# Tuning a minibinder against a DUF4907 protein

The target is a DUF4907 domain-containing protein from Bacteroidota.

Target sequence: MKMKISKKKAYVIALLAIVGITAGIYTRHYYRQHEMLKVEIKPFKTGNGWGYNVMVDKKIYIHQETIPAFAGNQSFKSEEDAIKTGNLVIKKMIAGNLLPALSAEEVMGLGIRPTLSAH

Starting binder, 83 residues: MELSDMEKYDLRVKAFGRFIRENNLKEELPVGVELDEEGNIKPVNLPDPEEVKEVRKRLKEKYGADEEIEKIAKELLEEELSQ

Here is the predicted structure of the unmutated complex.
Amino acid sequence: MKMKISKKKAYVIALLAIVGITAGIYTRHYYRQHEMLKVEIKPFKTGNGWGYNVMVDKKIYIHQETIPAFAGNQSFKSEEDAIKTGNLVIKKMIAGNLLPALSAEEVMGLGIRPTLSAH
Amino acid sequence: MELSDMEKYDLRVKAFGRFIRENNLKEELPVGVELDEEGNIKPVNLPDPEEVKEVRKRLKEKYGADEEIEKIAKELLEEELSQ
């Protein structure tokens, strides 16, 4: 017993398959672009402390080795402090700041203190 | 379909870099901010907040940066949609 599909039905099925495959490829491409626009903080060790990278689309967007706004090029004393500061930077980025910056007051508001012996 | 806040930011960062390159304004960027190999703004270190205020003021007043960046961002979005 032979399954028979008319030539017109076979043509329509083939066209629908091509359209479906094309749409699937296009949708996957679009989805991957949206997925690659993730923002995250990646802390890293410096010589004497911690810094952070702000990662956008898996690339380093901001590389920060020292505590912003503090004198003396101090690294963060802990991974947690670096992450907290990086998250504040992300908050400013989402608010639309193309040149995000942190004041000393903002950093100290996170519980991060300068080393007094340096000044 | 609406772009997410992060997608809007990414377009504006690319537009900012293009604005800087096309107008030869790399010297106007704050200390710690550079262009990467793709021509996008890359803060190597977070810049001083007072320097940022002066740079933003200068770019806006002398070069019309706010309007030009928005225009370039729209052009970039149209390019991405057309592929």
């Amino acid at each position: 017993m032979k399954m028979k599909i008319s030539k017109k039905k076979a043509y329509v099925i083939a066209l629908l398959a091509i359209v479906g495959i094309t749409a699937g490829i296009y949708t996957r491409h679009y989805y991957r672009q949206h997925e690659m626009l993730k923002v995250e903080i990646k802390p890293f060790k410096t010589g004497n402390g911690w810094g952070y990278n702000v990662m956008v689309d898996k690339k380093i967007y901001i590389h920060q080795e020292t505590i912003p706004a503090f004198a003396g090029n101090q690294s963060f004393k802990s991974e947690e402090d670096a992450i907290k500061t990086g998250n504040l930077v992300i908050k400013k980025m989402i608010a639309g700041n193309l040149l995000p910056a942190l004041s000393a007051e903002e950093v100290m508001g996170l519980g991060i203190r300068p080393t007094l012996s340096a000044h | 379909m609406e772009l997410s806040d992060m997608e809007k930011y990414d377009l504006r960062v690319k537009a900012f870099g293009r604005f800087i390159r096309e107008n030869n304004l790399k010297e106007e960027l704050p200390v710690g901010v550079e262009l990467d190999e793709e021509g996008n703004i890359k803060p190597v270190n977070l810049p001083d907040p007072e320097e940022v205020k002066e740079v933003r003021k200068r770019l806006k007043e002398k070069y019309g940066a706010d309007e030009e960046i928005e225009k370039i961002a729209k052009e970039l979005l149209e390019e991405e949609l057309s592929q």

The target's site combines a strand carrying Tyr61, Ile62, His63 and Gln64, a loop carrying Leu98, Leu99 and Pro100, and nearby nonpolar residues such as Val39 and Met93. Nothing here is measured in a lab: structures and outcomes alike are computed predictions.

Each design mutates the baseline, the best binder so far, and its mutations carry forward only if it ranks higher. Mutated residues always belong to the binder.

## 1. Gln83 to Ser

Gln83, the last residue, has no lasting target contact. With serine, the design ranks about level with the start. Serine makes no stable contact either, which probably explains the tie.

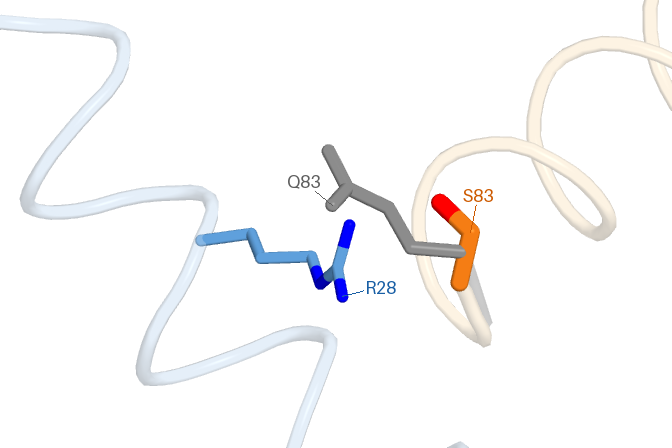
Gln83 to Ser near target Arg28, with the old side chain overlaid in gray, the new one in orange and the target in blue. These views use one predicted model apiece and draw its polar contacts as dashes; the text follows the consensus of the predictions, so the two can differ.

## 2. Met6 to Phe and Pro43 to Phe

Met6, in the first helix, rests on target Val39 and Val56; Pro43, in the second strand, lies against target Tyr61 and Ile62. The pair ranks far higher and becomes the baseline.

Phe6 keeps the same partners. Phe43 additionally reaches target Leu99 and Pro100, and forms backbone hydrogen bonds with Tyr61 and His63. Nearby, binder Asn45 now bonds to target His63 and Gln64. Proline lacks a backbone NH, so replacing it plausibly improves strand pairing, though this design cannot separate the mutations.

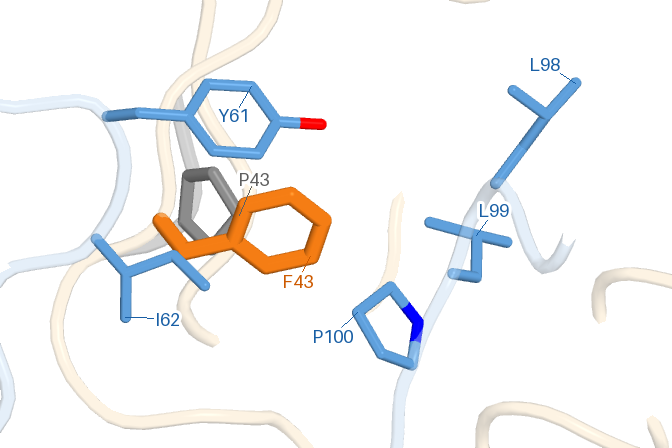
Pro43 to Phe among target Tyr61, Ile62, Leu99 and Pro100.

## 3. Arg56 to Lys

Arg56, in the second helix, grazes target Asn97 and Leu99. The ranking hardly moves. Lysine hydrogen-bonds to Asn97 and leans on Leu99, but these contacts seem to add little.

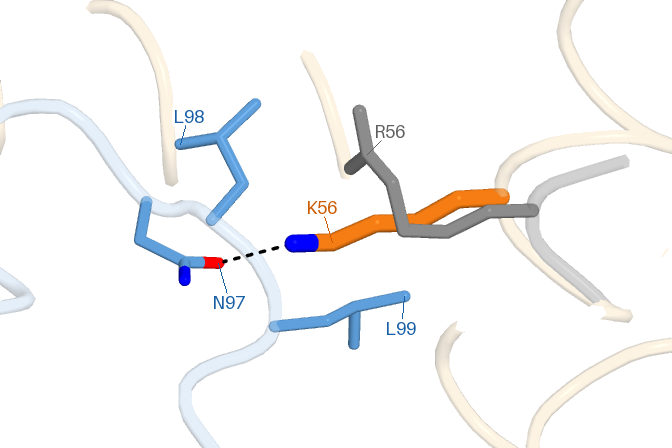
Arg56 to Lys beside target Asn97, Leu98 and Leu99.

## 4. Glu80 to Tyr

Glu80, in the third helix, has no regular partner on the target. Tyrosine gives a better predicted binder and joins the baseline. It also lacks a partner, so the contacts do not explain the gain.

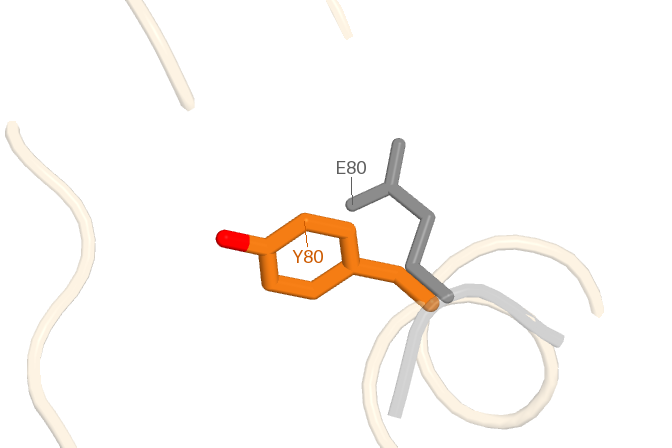
Glu80 to Tyr, with no target residue close enough to draw.

## 5. Lys26 to Glu and Lys42 to Tyr

Loop residue Lys26 makes no consistent contact, while Lys42, in the second strand, brushes target Ile60 and Tyr61. This design roughly ties with the baseline. Glu26 stays unengaged and Tyr42 only skims the same residues, suggesting both positions are peripheral.

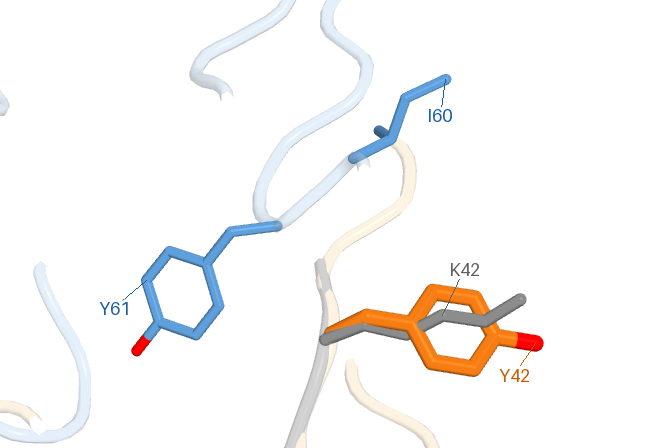
Lys42 to Tyr beside target Ile60 and Tyr61.

## 6. Arg56 to Gln

The baseline still has Arg56, at the fringe of target Asn97 and Leu99. Glutamine leaves the rank essentially unchanged. It settles against Leu99, and a positive charge here appears dispensable.

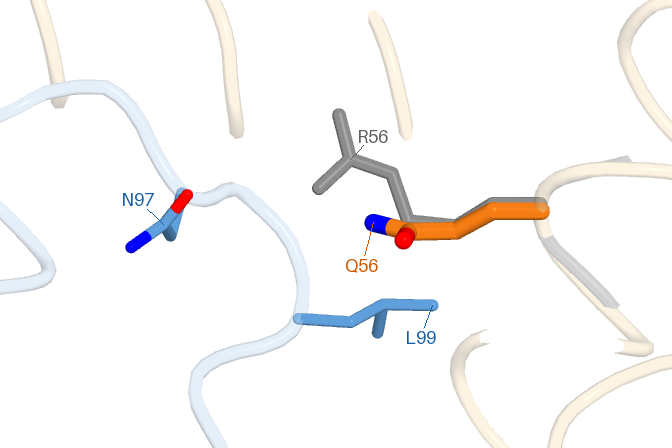
Arg56 to Gln near target Asn97 and Leu99.

## 7. Phe6 to Ser

Phe6 sits against target Val39. The serine design ranks lower. Ser6 only grazes the target from Met36 to Val39, probably because it is too small and polar to cover this patch.

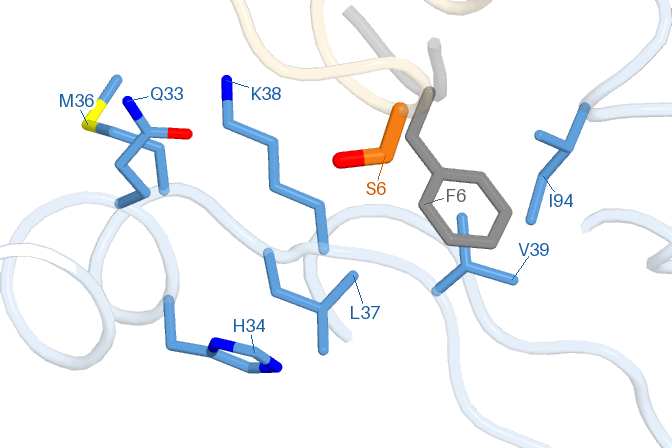
Phe6 to Ser near target Met36, Leu37, Lys38 and Val39.

## 8. Tyr9 to Met and Phe43 to His

Tyr9, in the first helix, hydrogen-bonds to target Tyr61 and packs against it, Met93 and Leu98. Phe43 spans target Tyr61, Ile62, Leu99 and Pro100. The result is a poorer predicted binder.

Met9 retains only Met93. His43 preserves the backbone pairing but loses packing with Tyr61 and Leu99. Either loss could be responsible, since both loosen the cover around target Tyr61.

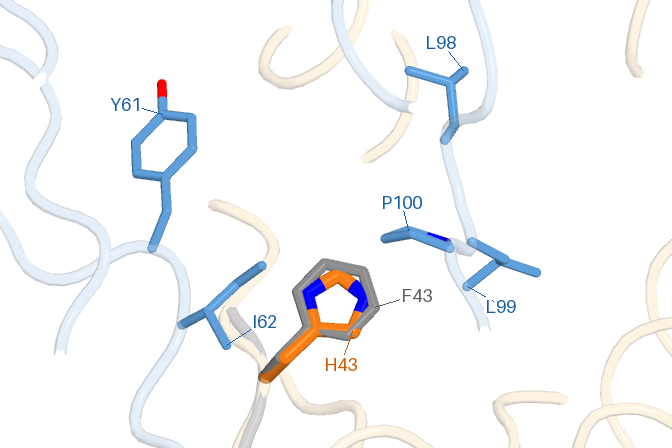
Phe43 to His among target Tyr61, Ile62, Leu99 and Pro100.

## 9. Ile41 to Tyr and Phe43 to Leu

Ile41, in the second strand, just reaches target Tyr61, while Phe43 bridges the target's strand and loop. Together the mutations rank far lower.

Tyr41 contacts target Leu98 and bonds to its backbone. Leu43 keeps the strand pairing but stops packing against target Tyr61 and Leu99, and binder Tyr9 loses its bond to Tyr61. Leucine may fill the space less well than a flat ring, though either mutation could contribute.

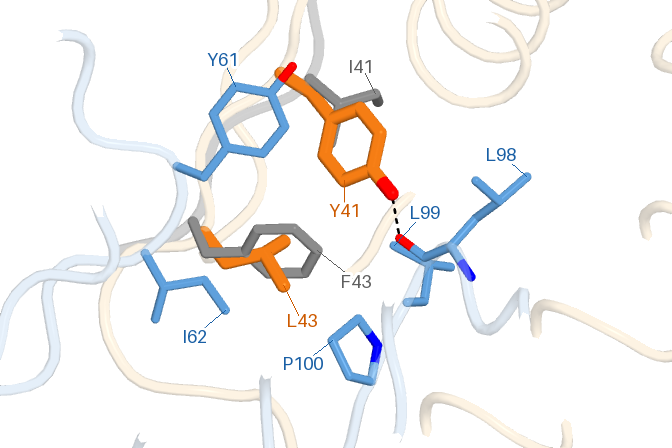
Ile41 to Tyr and Phe43 to Leu, overlaid near target Tyr61, Leu98 and Leu99.

## 10. Ile41 to Leu and Leu46 to Phe

Ile41 lightly touches target Tyr61. Loop residue Leu46 nestles among target Ile62, Gln64 and Val89, with a backbone hydrogen bond to Gln64. A much poorer predicted binder results.

Leu41 has no persistent contact. Phe46 keeps the bond but trades Gln64 packing for target Pro100 and Ala101. The ring may fit awkwardly, but its effect is not isolated.

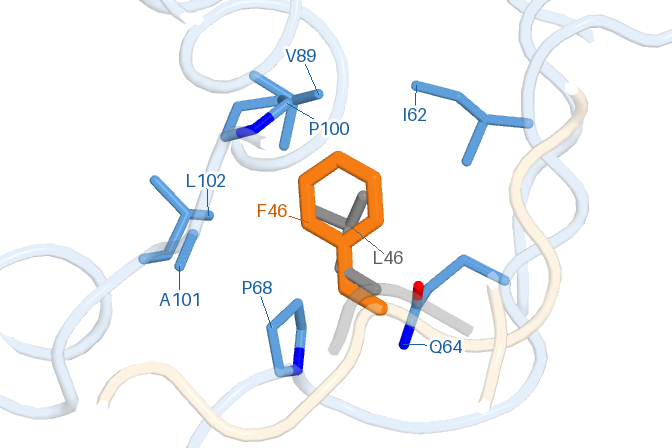
Leu46 to Phe among target Ile62, Gln64, Val89 and Pro100.

## 11. Ile41 to Tyr

Ile41, with its faint contact to target Tyr61, now changes alone. The design ranks lower, even though Tyr41 packs against target Tyr61 and Leu98 and bonds to the Leu98 backbone.

The added contacts do not explain the drop; perhaps β-branched isoleucine better supports the binder's strand. The larger fall in design 9 suggests Leu43 carries its own cost.

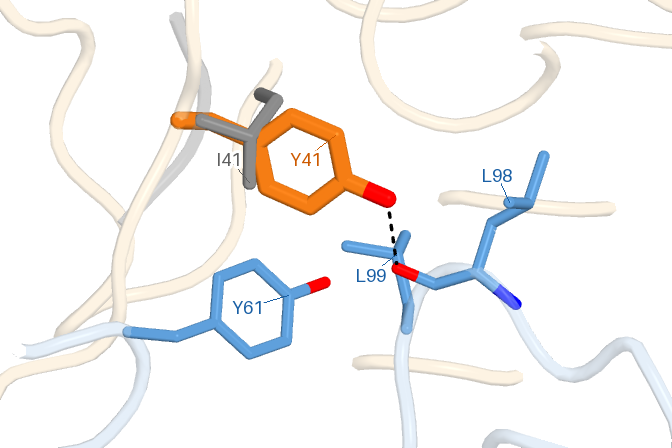
Ile41 to Tyr beside target Tyr61, Leu98 and Leu99.

## 12. Phe6 to Glu and Arg56 to Lys

Phe6 covers target Val39, and Arg56 skims target Asn97 and Leu99. This combination is a poorer predicted binder. Glu6 leaves Val39 for target Ile94, while Lys56 repeats its contacts from design 3. Since lysine alone is neutral there, the likelier cause is putting a charge on a nonpolar patch at position 6.

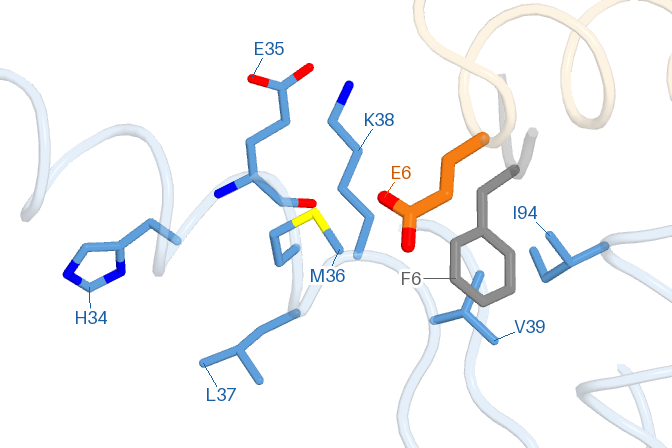
Phe6 to Glu near target Leu37, Val39 and Ile94.

## 13. Asp5 to Glu and Phe16 to Leu

In the first helix, Asp5 meets target Ile94 and Phe16 lies over target Leu98 and Leu99. The design ranks far below the baseline.

Both replacements keep those partners, but the binder shifts: its Val33 leaves target Leu99, and its Asn45 loses the backbone bond to target His63. A smaller residue at 16 might unsettle the fit, although Glu5 cannot be excluded.

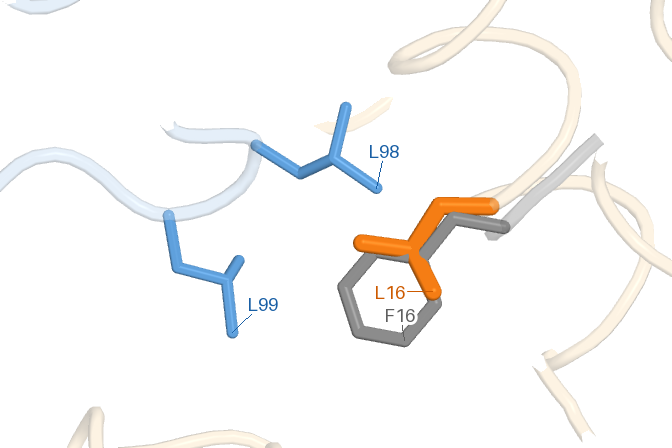
Phe16 to Leu beside target Leu98 and Leu99.

## 14. Phe43 to Arg

Phe43 packs between the target's strand and loop, its backbone paired with target Tyr61 and His63. Arginine makes a far poorer predicted binder. It bonds to the backbone of target Leu98, but gives up the Tyr61 pairing and the packing with Tyr61 and Leu99. A flexible, charged chain seems ill suited to this hydrophobic space.

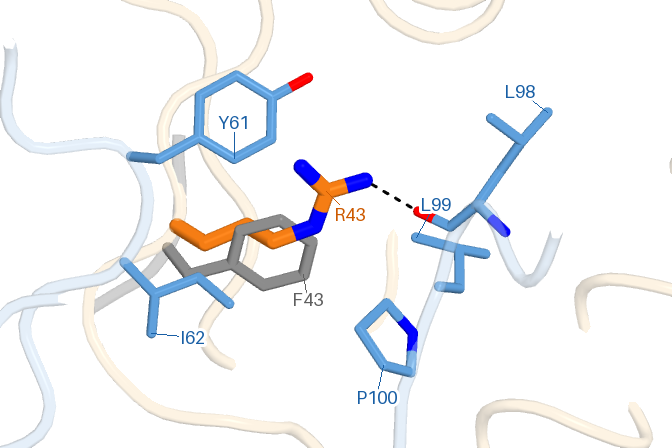
Phe43 to Arg, overlaid near target Tyr61, Leu98 and Leu99.

## 15. Phe43 to Pro

Phe43, in contact with target Tyr61, Ile62, Leu99 and Pro100, reverts to the starting residue. The reversion ranks far lower. Proline keeps only Ile62 packing and the backbone bond to target His63. With Phe6 still present, this points to Phe43 as a major source of the gain in design 2.

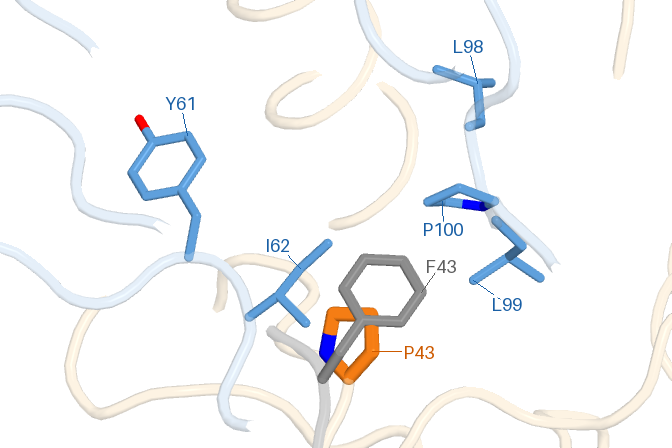
Phe43 to Pro among target Tyr61, Ile62, Leu99 and Pro100.

## 16. Asp36 to Ser

Asp36, in the first strand, forms a salt bridge with target Lys59. The rank holds about steady. Serine loses the bridge, which may be expendable because binder Glu38 also pairs with that lysine.

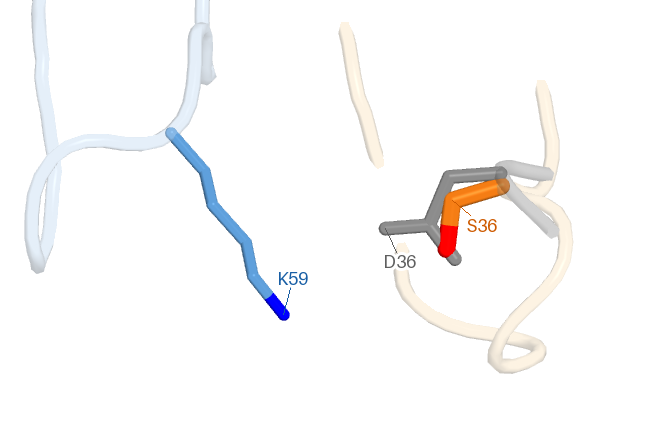
Asp36 to Ser beside target Lys59.

## 17. Phe16 to Leu and Pro47 to Leu

Phe16 covers target Leu98 and Leu99, and loop residue Pro47 brushes target Pro100 and Ala101. Predicted binding is much poorer.

Leu16 retains only Leu99, Leu47 grazes target Leu102, and binder Asn45 loses its hold on target Gln64. Both designs containing Leu16 fall steeply, which suggests the ring matters, but neither tests it alone.

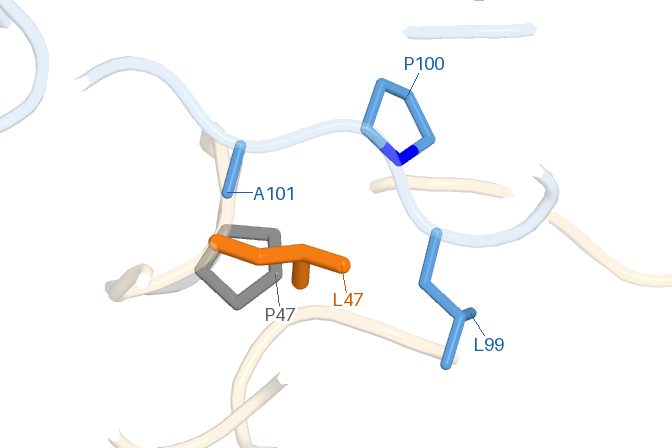
Pro47 to Leu near target Leu99, Pro100 and Ala101.

## What this target wants

The best overall is design 4, which carries Met6 to Phe, Pro43 to Phe and Glu80 to Tyr and ranks far above the start.

Final binder: MELSDFEKYDLRVKAFGRFIRENNLKEELPVGVELDEEGNIKFVNLPDPEEVKEVRKRLKEKYGADEEIEKIAKELLEEYLSQ

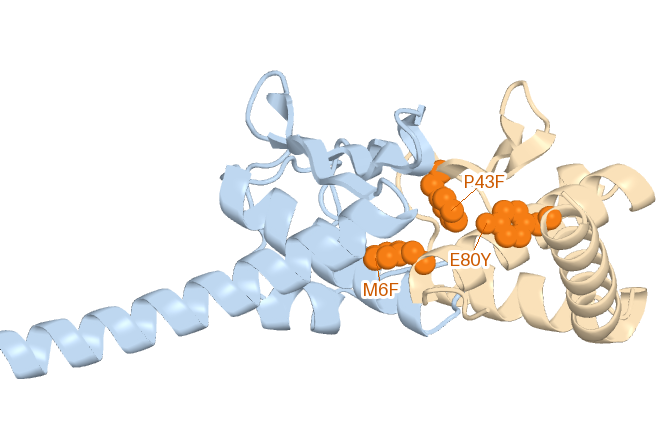
The final complex, with the target pale blue, the binder pale orange and the mutated side chains as orange spheres.

The predictions favor a binder that pairs its backbone with target Tyr61 and His63 while covering the hydrophobic Leu98 to Pro100 loop. Phenylalanine at binder position 43 does both, with Asn45 extending the pairing. They also favor a large nonpolar residue at 6 against target Val39, isoleucine at 41 and, for unclear reasons, tyrosine at 80. Binder Tyr9, Phe16 and Leu46 look worth keeping, though that evidence comes from paired mutations.

Binder positions 26, 36, 42, 56 and 83 tolerate the changes tried. The predictions argue against proline or arginine at 43, and probably leucine or histidine too, against small polar or acidic residues at 6, and against tyrosine at 41 despite its extra contacts.